Biochemist: The target is a GIY-YIG domain-containing protein from Actinomycetes, possibly just one domain of it: MRLARWVIRAVIPVGLIGTYILHRGSSPVYVGRSDTDLRRRLLEHSARARGEYFSYDVHYTSEQAFEVECSLFHALRPALTNVLHPDRPNHLTSPCPFCLDTLGDVLGNRLRTPNL

The starting binder is a nanobody: QVQLVESGGGLVQAGGSLRLSCAVSGRTSSRDSYGWFRQAPGKEREFVATISERFGLDLYADSVKGRFTISRDTAKNMVFLQMNSLKIEDTALYYCAVSSLPLGPGSRSTRAVNYWGQGTQVTVSS

Modelled complex:
Amino acid sequence: MRLARWVIRAVIPVGLIGTYILHRGSSPVYVGRSDTDLRRRLLEHSARARGEYFSYDVHYTSEQAFEVECSLFHALRPALTNVLHPDRPNHLTSPCPFCLDTLGDVLGNRLRTPNL
Amino acid sequence: QVQLVESGGGLVQAGGSLRLSCAVSGRTSSRDSYGWFRQAPGKEREFVATISERFGLDLYADSVKGRFTISRDTAKNMVFLQMNSLKIEDTALYYCAVSSLPLGPGSRSTRAVNYWGQGTQVTVSS
Repeated sequence: MRLARWVIRAVIPVGLIGTYILHRGSSPVYVGRSDTDLRRRLLEHSARARGEYFSYDVHYTSEQAFEVECSLFHALRPALTNVLHPDRPNHLTSPCPFCLDTLGDVLGNRLRTPNL
Repeated sequence: QVQLVESGGGLVQAGGSLRLSCAVSGRTSSRDSYGWFRQAPGKEREFVATISERFGLDLYADSVKGRFTISRDTAKNMVFLQMNSLKIEDTALYYCAVSSLPLGPGSRSTRAVNYWGQGTQVTVSS
């Protein structure tokens, strides 16, 4: 769908938990989540022209949305402009299920040498 | 329970074409992600292509972009990989994959897969 105010207002009710992908042309460029209002989040991206098109999904809980956001981030990582890994919801202590035991995690751990 | 059965592999000359098929049993859903991965001898399993209507994704590995096409027949619950302009480096065991999560070229994409097929061998000769 086009990342335009009138499209977002026509398609997405207020107050939904959701995940989204922003695209330029046919390429995904950014992924994200809203734990409170997917419509407001997409309107902010539209106002700042952070993509040309979007796709989205709606979730019942922030935990479900976090898992999907994490999965999107790791699956699409080479093409994405995201600098930071998805933030977990405030009330959730479980980490991203996809960060364990990879080359990126090993290199990241070495670069983040523990404070000795 | 989901089962995946690949077919259409074989021996082909470089520059040739093959069409891989994957029969998916035990479920039908436009919400699932479908993909192809491959594993060459001595290498890790790598992403080839994915199609997902739920996530709005049609993605290809850079090494196959423009040569391979993934498609679905939702009525028959089939996934296809049309492989054109085949190269020797395309030689691998090709796996069909299904997941409730998105698939893609990221290094952790195999961890998102719920079900794998047994694989079908593609061998490209000079």

With each chain numbered sequentially, how does it sit?

Structural biologist: All structures and binding effects here are computed, not measured. The binder's CDR2 lies across the target's strands and a helix. Its Arg54 forms a salt bridge with target Asp57, and its Phe55 packs against Val68 and Leu72 while hydrogen bonding through its backbone to Ser55. Binder Leu57 rests on Ile21 and Leu76, and Leu59 on Pro28.

In CDR3, Leu101 and Pro102 meet the helix around target Ser71, and Gly106 makes a backbone hydrogen bond with Ala75. Binder Arg108 and Arg111 reach the target loop around Phe98. This design is the first template, meaning the best so far, against which each variant is compared.

Biochemist: Is the G104D variant, in CDR3, predicted to bind more strongly?

Structural biologist: No, it appears to bind far more weakly. Binder Gly104 only grazes target Ala75, and with aspartate the complex has no reliable pose. The lost contact is too small to explain that. The loop may need glycine's flexibility, or have no room for a charged side chain.

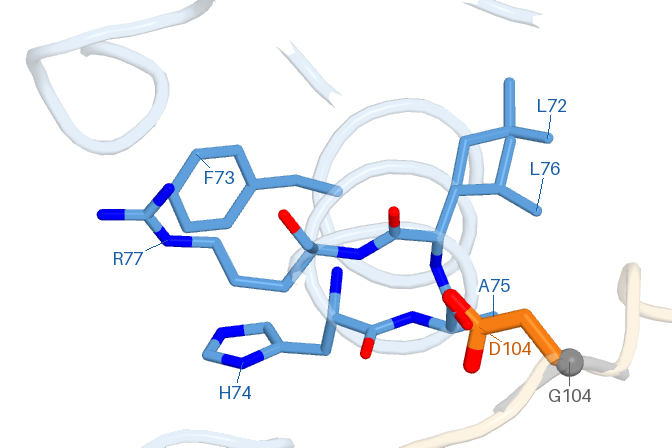
G104D laid onto the template's pose near target Ala75, with the old residue gray, the new one orange and target residues blue. Each close-up shows one of several predicted models, with close polar atoms joined by dashes; the discussion ignores those that don't recur across predictions.

Biochemist: Which way does F55T, in CDR2, shift predicted affinity?

Structural biologist: Downward; it likely drops. The binder's Phe55 ring covers target Val68 and Leu72, whereas the threonine variant cannot be placed with confidence. A short, partly polar side chain probably leaves that hydrophobic patch unfilled.

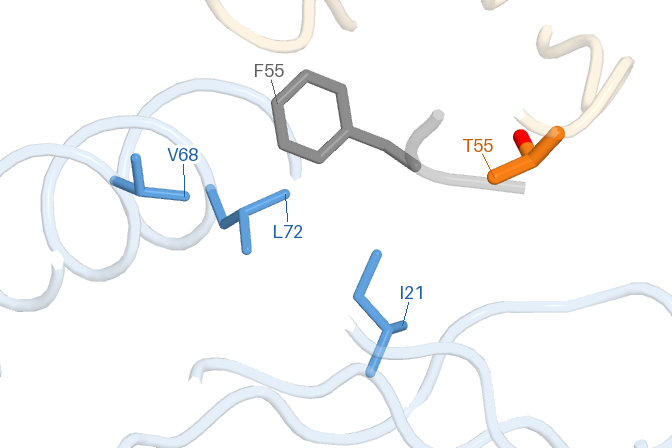
F55T laid onto the template's pose, with target Ile21, Val68 and Leu72.

Biochemist: Would you label F55D a gain, a loss or neutral?

Structural biologist: A predicted loss, again without a dependable pose. Aspartate removes the same ring and offers a charge to nonpolar target residues, which presumably cannot repay the cost of stripping away its water.

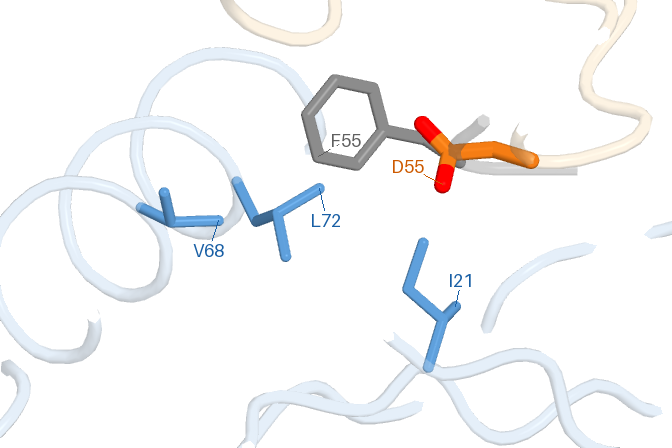
F55D laid onto the template's pose, beside target Ile21, Val68 and Leu72.

Biochemist: Is L57R, also in CDR2, expected to bind more strongly?

Structural biologist: No, it appears weaker. Binder Leu57 bridges target Ile21 on a strand and Leu76 on the helix. With arginine the placement is uncertain, plausibly because its charged tip suits neither hydrophobic partner.

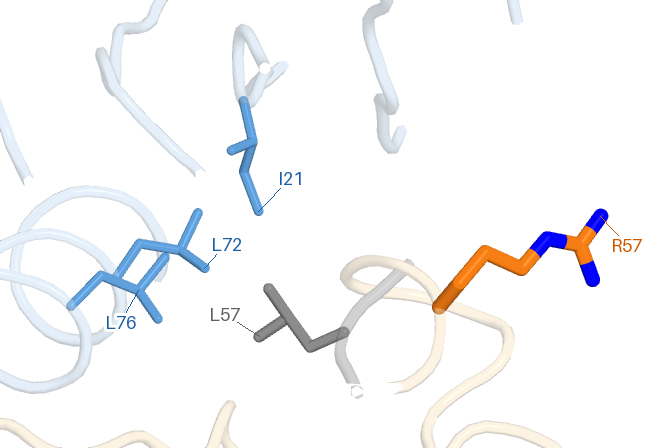
L57R with target Ile21, Leu72 and Leu76.

Biochemist: Predict the direction for R54Y together with L59F.

Structural biologist: Downward; affinity likely falls. In the template, binder Arg54 pairs with target Asp57 and binder Leu59 touches Pro28. With both turned aromatic, no trustworthy pose emerges. Losing the charge pair could be responsible, but the two swaps cannot be separated.

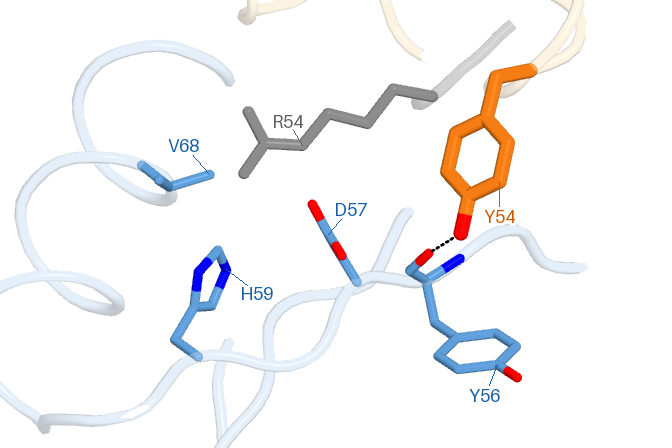
The R54Y swap near target Tyr56, Asp57, His59 and Val68.

Biochemist: Gain, loss or neutral for R54G?

Structural biologist: A loss, as modelled. Glycine has no side chain to pair with target Asp57, and the pose becomes uncertain. This single swap suggests that the binder's arginine helps anchor CDR2. The starting design remains the template.

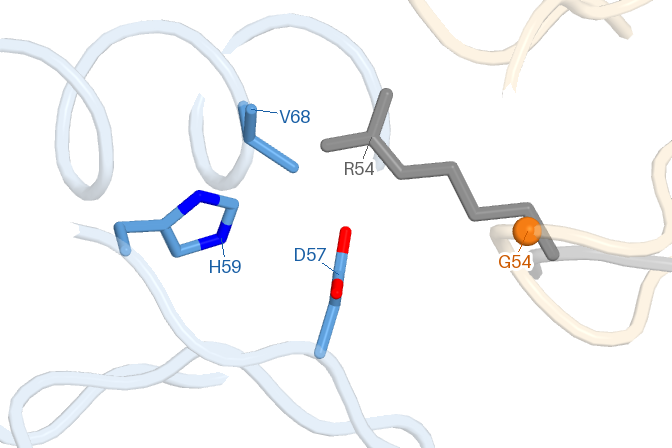
R54G with target Asp57, His59 and Val68.

Biochemist: Is G106R, in CDR3, predicted to bind more strongly?

Structural biologist: Yes, it appears to bind far more strongly. Glycine offered only its backbone hydrogen bond with target Ala75. Arginine instead hydrogen bonds to the side chain and backbone of Ser71, and packs against Ser71, His74, Ala75 and Phe98. Its long stem and polar tip seem well suited to spanning the target's helix and loop.

Elsewhere, binder Arg31 engages target Asp57 and the Val58 backbone, and binder Phe55 reaches Ile21, although Leu101 leaves Ser71. This variant becomes the template.

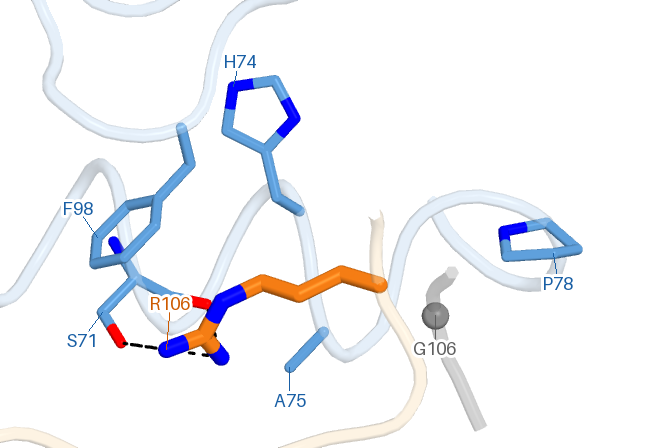
G106R among target Ser71, His74, Ala75 and Phe98.

Biochemist: On that template, which way does F55Q with G104D move affinity?

Structural biologist: Downward; it likely drops a long way. Binder Phe55 now lies against target Ile21, Ser55, Tyr56, Asp57, Val68 and Leu72, while Gly104 still just brushes Ala75. The variant has no credible pose. G104D was already very damaging alone, so glutamine's share is unknown.

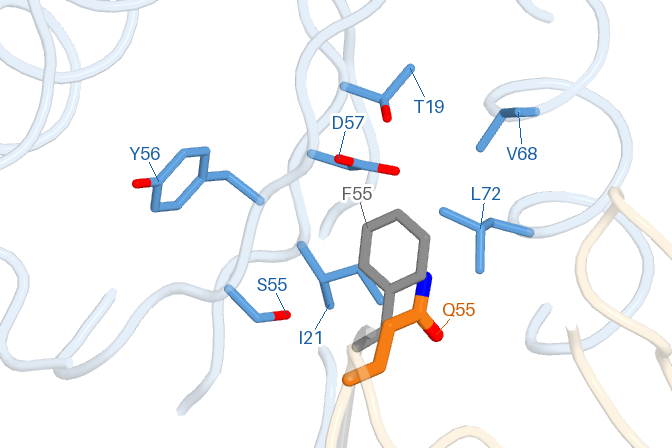
The F55Q swap laid onto the template's pose, near target Ile21, Tyr56, Val68 and Leu72.

Biochemist: How would you label S107L, in CDR3?

Structural biologist: Neutral, by prediction. Binder Ser107 touches target Leu100, but leucine finds no lasting partner, and binder Arg108 stops packing on Phe98. Those contacts seem to matter little here. The template stays.

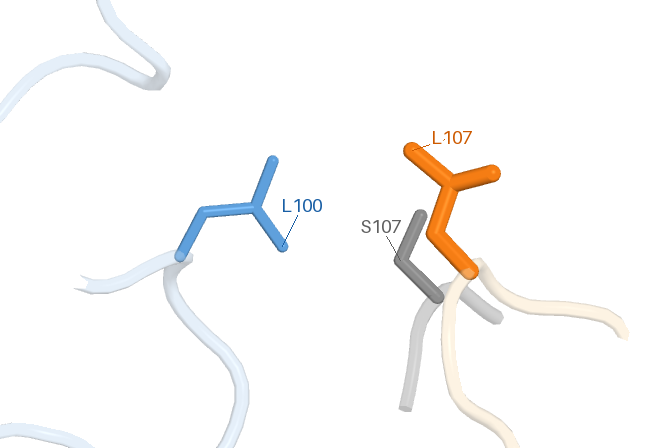
S107L beside target Leu100.

Biochemist: Is F55L predicted to bind more strongly?

Structural biologist: No, it appears weaker. Where the binder's phenylalanine spans strand and helix, leucine only skims target Leu72, and binder Arg31 loses its packing on Asp57. Hydrophobicity alone seems insufficient; the site probably needs the ring's size and flat shape.

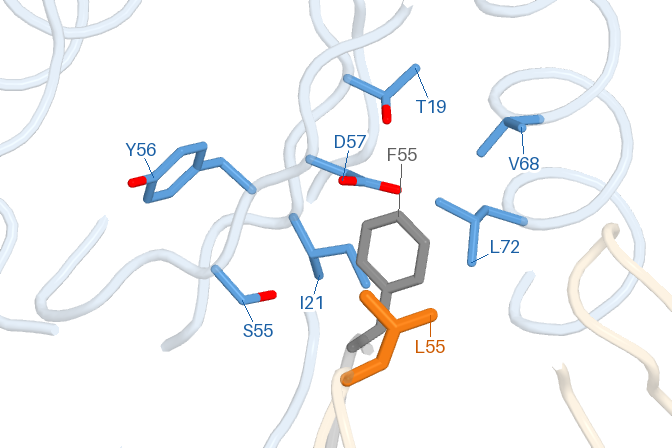
F55L with target Ile21, Tyr56, Val68 and Leu72.

Biochemist: What direction do you predict for R54W?

Structural biologist: Downward; affinity likely declines. Tryptophan still packs on target Asp57 and hydrogen bonds to it, but the salt bridge is gone, and binder Phe55 loses its packing on Ser55. A neutral donor apparently cannot replace the positive charge here.

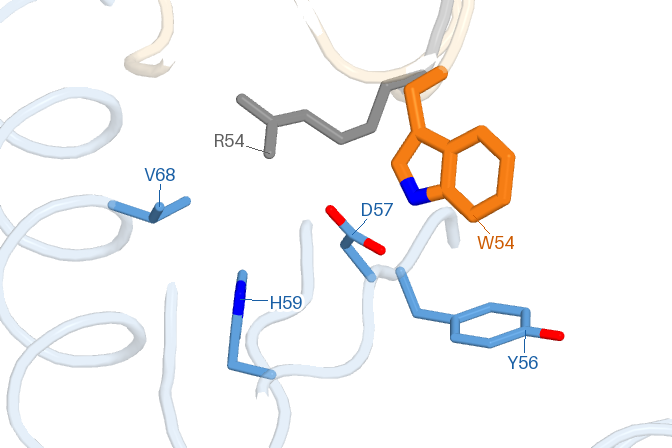
R54W near target Tyr56, Asp57 and His59.

Biochemist: Gain, loss or neutral for R31H, in CDR1?

Structural biologist: A predicted gain. Binder Arg31 has a salt bridge with target Asp57 and a hydrogen bond to the Val58 backbone. Histidine gives up both, but keeps the packing on Asp57 and hydrogen bonds to it. The contacts do not explain the improvement, though with binder Arg54 already on that aspartate, a second arginine may be unnecessary. R31H joins G106R in the template.

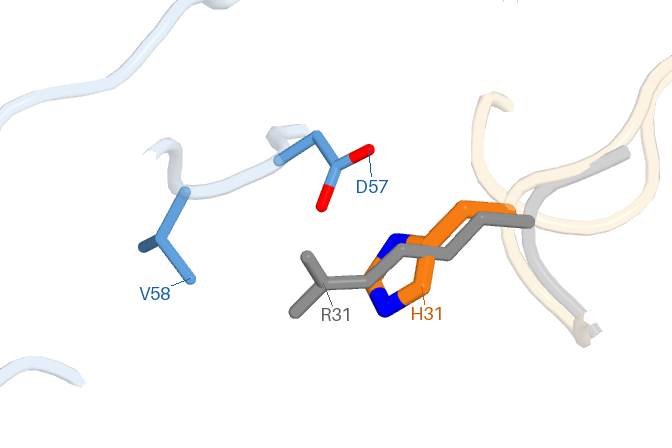
R31H with target Asp57 and Val58.

Biochemist: Is R54L combined with P102F expected to bind more strongly?

Structural biologist: No, it appears weaker. Binder Leu54 touches target Asp57 without a salt bridge. In CDR3, Phe102 keeps proline's contacts with target Ser71 and Leu72, trading Val68 for Ala75. Binder Leu57 shifts from Ile21 toward Pro28, Leu59 gains Ala75, and Arg106 loses a Ser71 hydrogen bond and its Ala75 packing. The missing charge fits the other position 54 results, but neither swap is isolated.

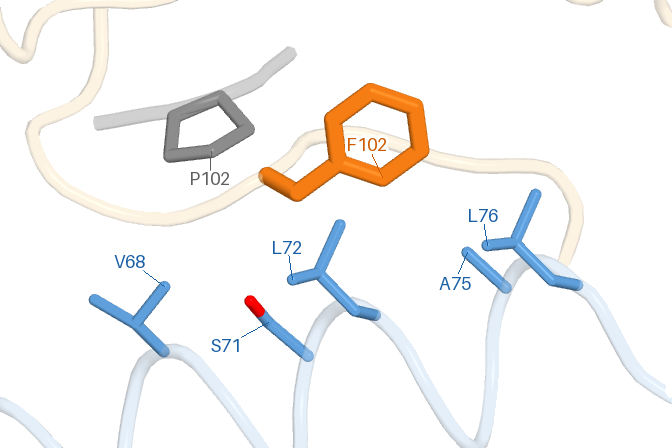
The P102F swap along target Val68, Ser71, Leu72, Ala75 and Leu76.

Biochemist: Which way does T110L, in CDR3, shift affinity?

Structural biologist: Neither way; it is likely about unchanged. Neither threonine nor leucine makes steady contact with the target, so the added hydrophobic surface seems to go unused. Binder Pro105 slips off target Ala75 at no evident cost. The template is kept.

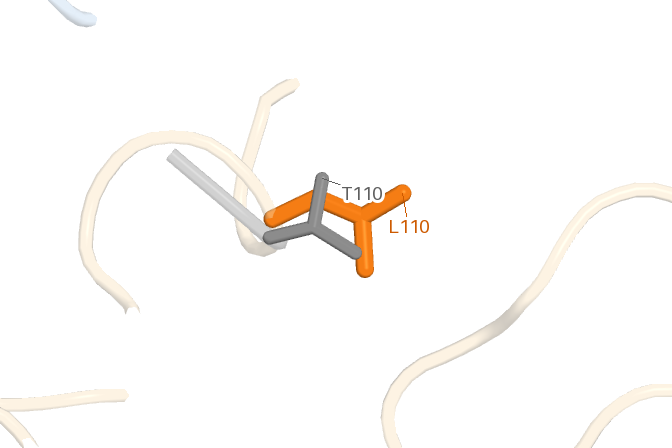
T110L, with no target residue close enough to draw.

Biochemist: And the label for P102F with S109Y, both in CDR3?

Structural biologist: A predicted gain. Binder Phe102 retains the backbone hydrogen bond to target Ser71 and covers Ser71, Leu72, Ala75 and Leu76, leaving Val68. Binder Ser109 had no stable contact, but tyrosine packs on Ser71, Ala75 and Phe98 and hydrogen bonds to the backbones of Ser71 and Ala75.

Binder Arg106 exchanges its bond to the Ser71 backbone for bonds to His74 and the Phe98 backbone. Binder Leu59 moves from Leu76 to Ala75, which Pro105 leaves. The rings plausibly cover the helix more fully, though neither earns the credit alone. Both are carried forward.

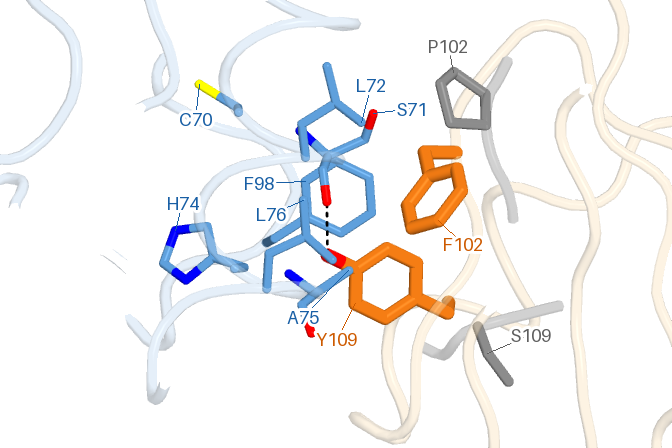
P102F and S109Y around target Ser71, Leu72, Ala75, Leu76 and Phe98.

Biochemist: Which design is best overall?

Structural biologist: That one, carrying R31H, P102F, G106R and S109Y: QVQLVESGGGLVQAGGSLRLSCAVSGRTSSHDSYGWFRQAPGKEREFVATISERFGLDLYADSVKGRFTISRDTAKNMVFLQMNSLKIEDTALYYCAVSSLFLGPRSRYTRAVNYWGQGTQVTVSS

It is predicted to bind far better than the start, with a confidently modelled interface.

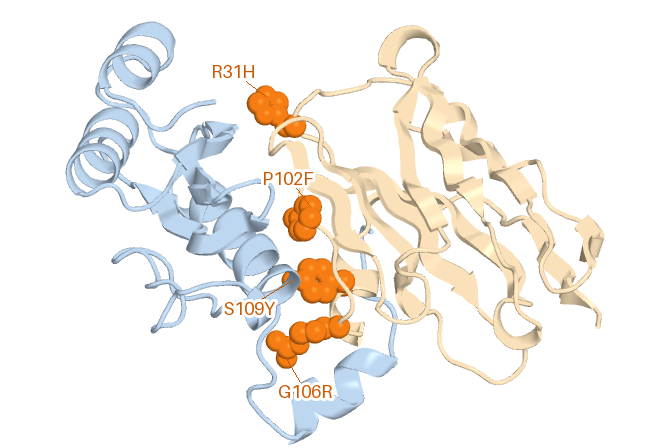
The final complex, with the target pale blue, the binder pale orange and side chains that differ from the start as orange spheres.

Biochemist: So what does this target want from a binder?

Structural biologist: At target Asp57, the predictions favor arginine at binder position 54, accompanied by histidine at 31. On the hydrophobic patch of target Ile21, Val68, Leu72 and Leu76, they favor phenylalanine at binder 55 and leucine at 57. Between the target's Ser71 to Ala75 stretch and Phe98, they favor arginine at binder 106, despite ending up near the like charge of target Arg77, with Phe102 and Tyr109 as a pair.

They argue against removing the charge at binder 54, shrinking the ring at 55, putting charge on the hydrophobic patch or replacing Gly104 with aspartate. Leucine at 107 or 110, where it finds no partner, brings no predicted benefit.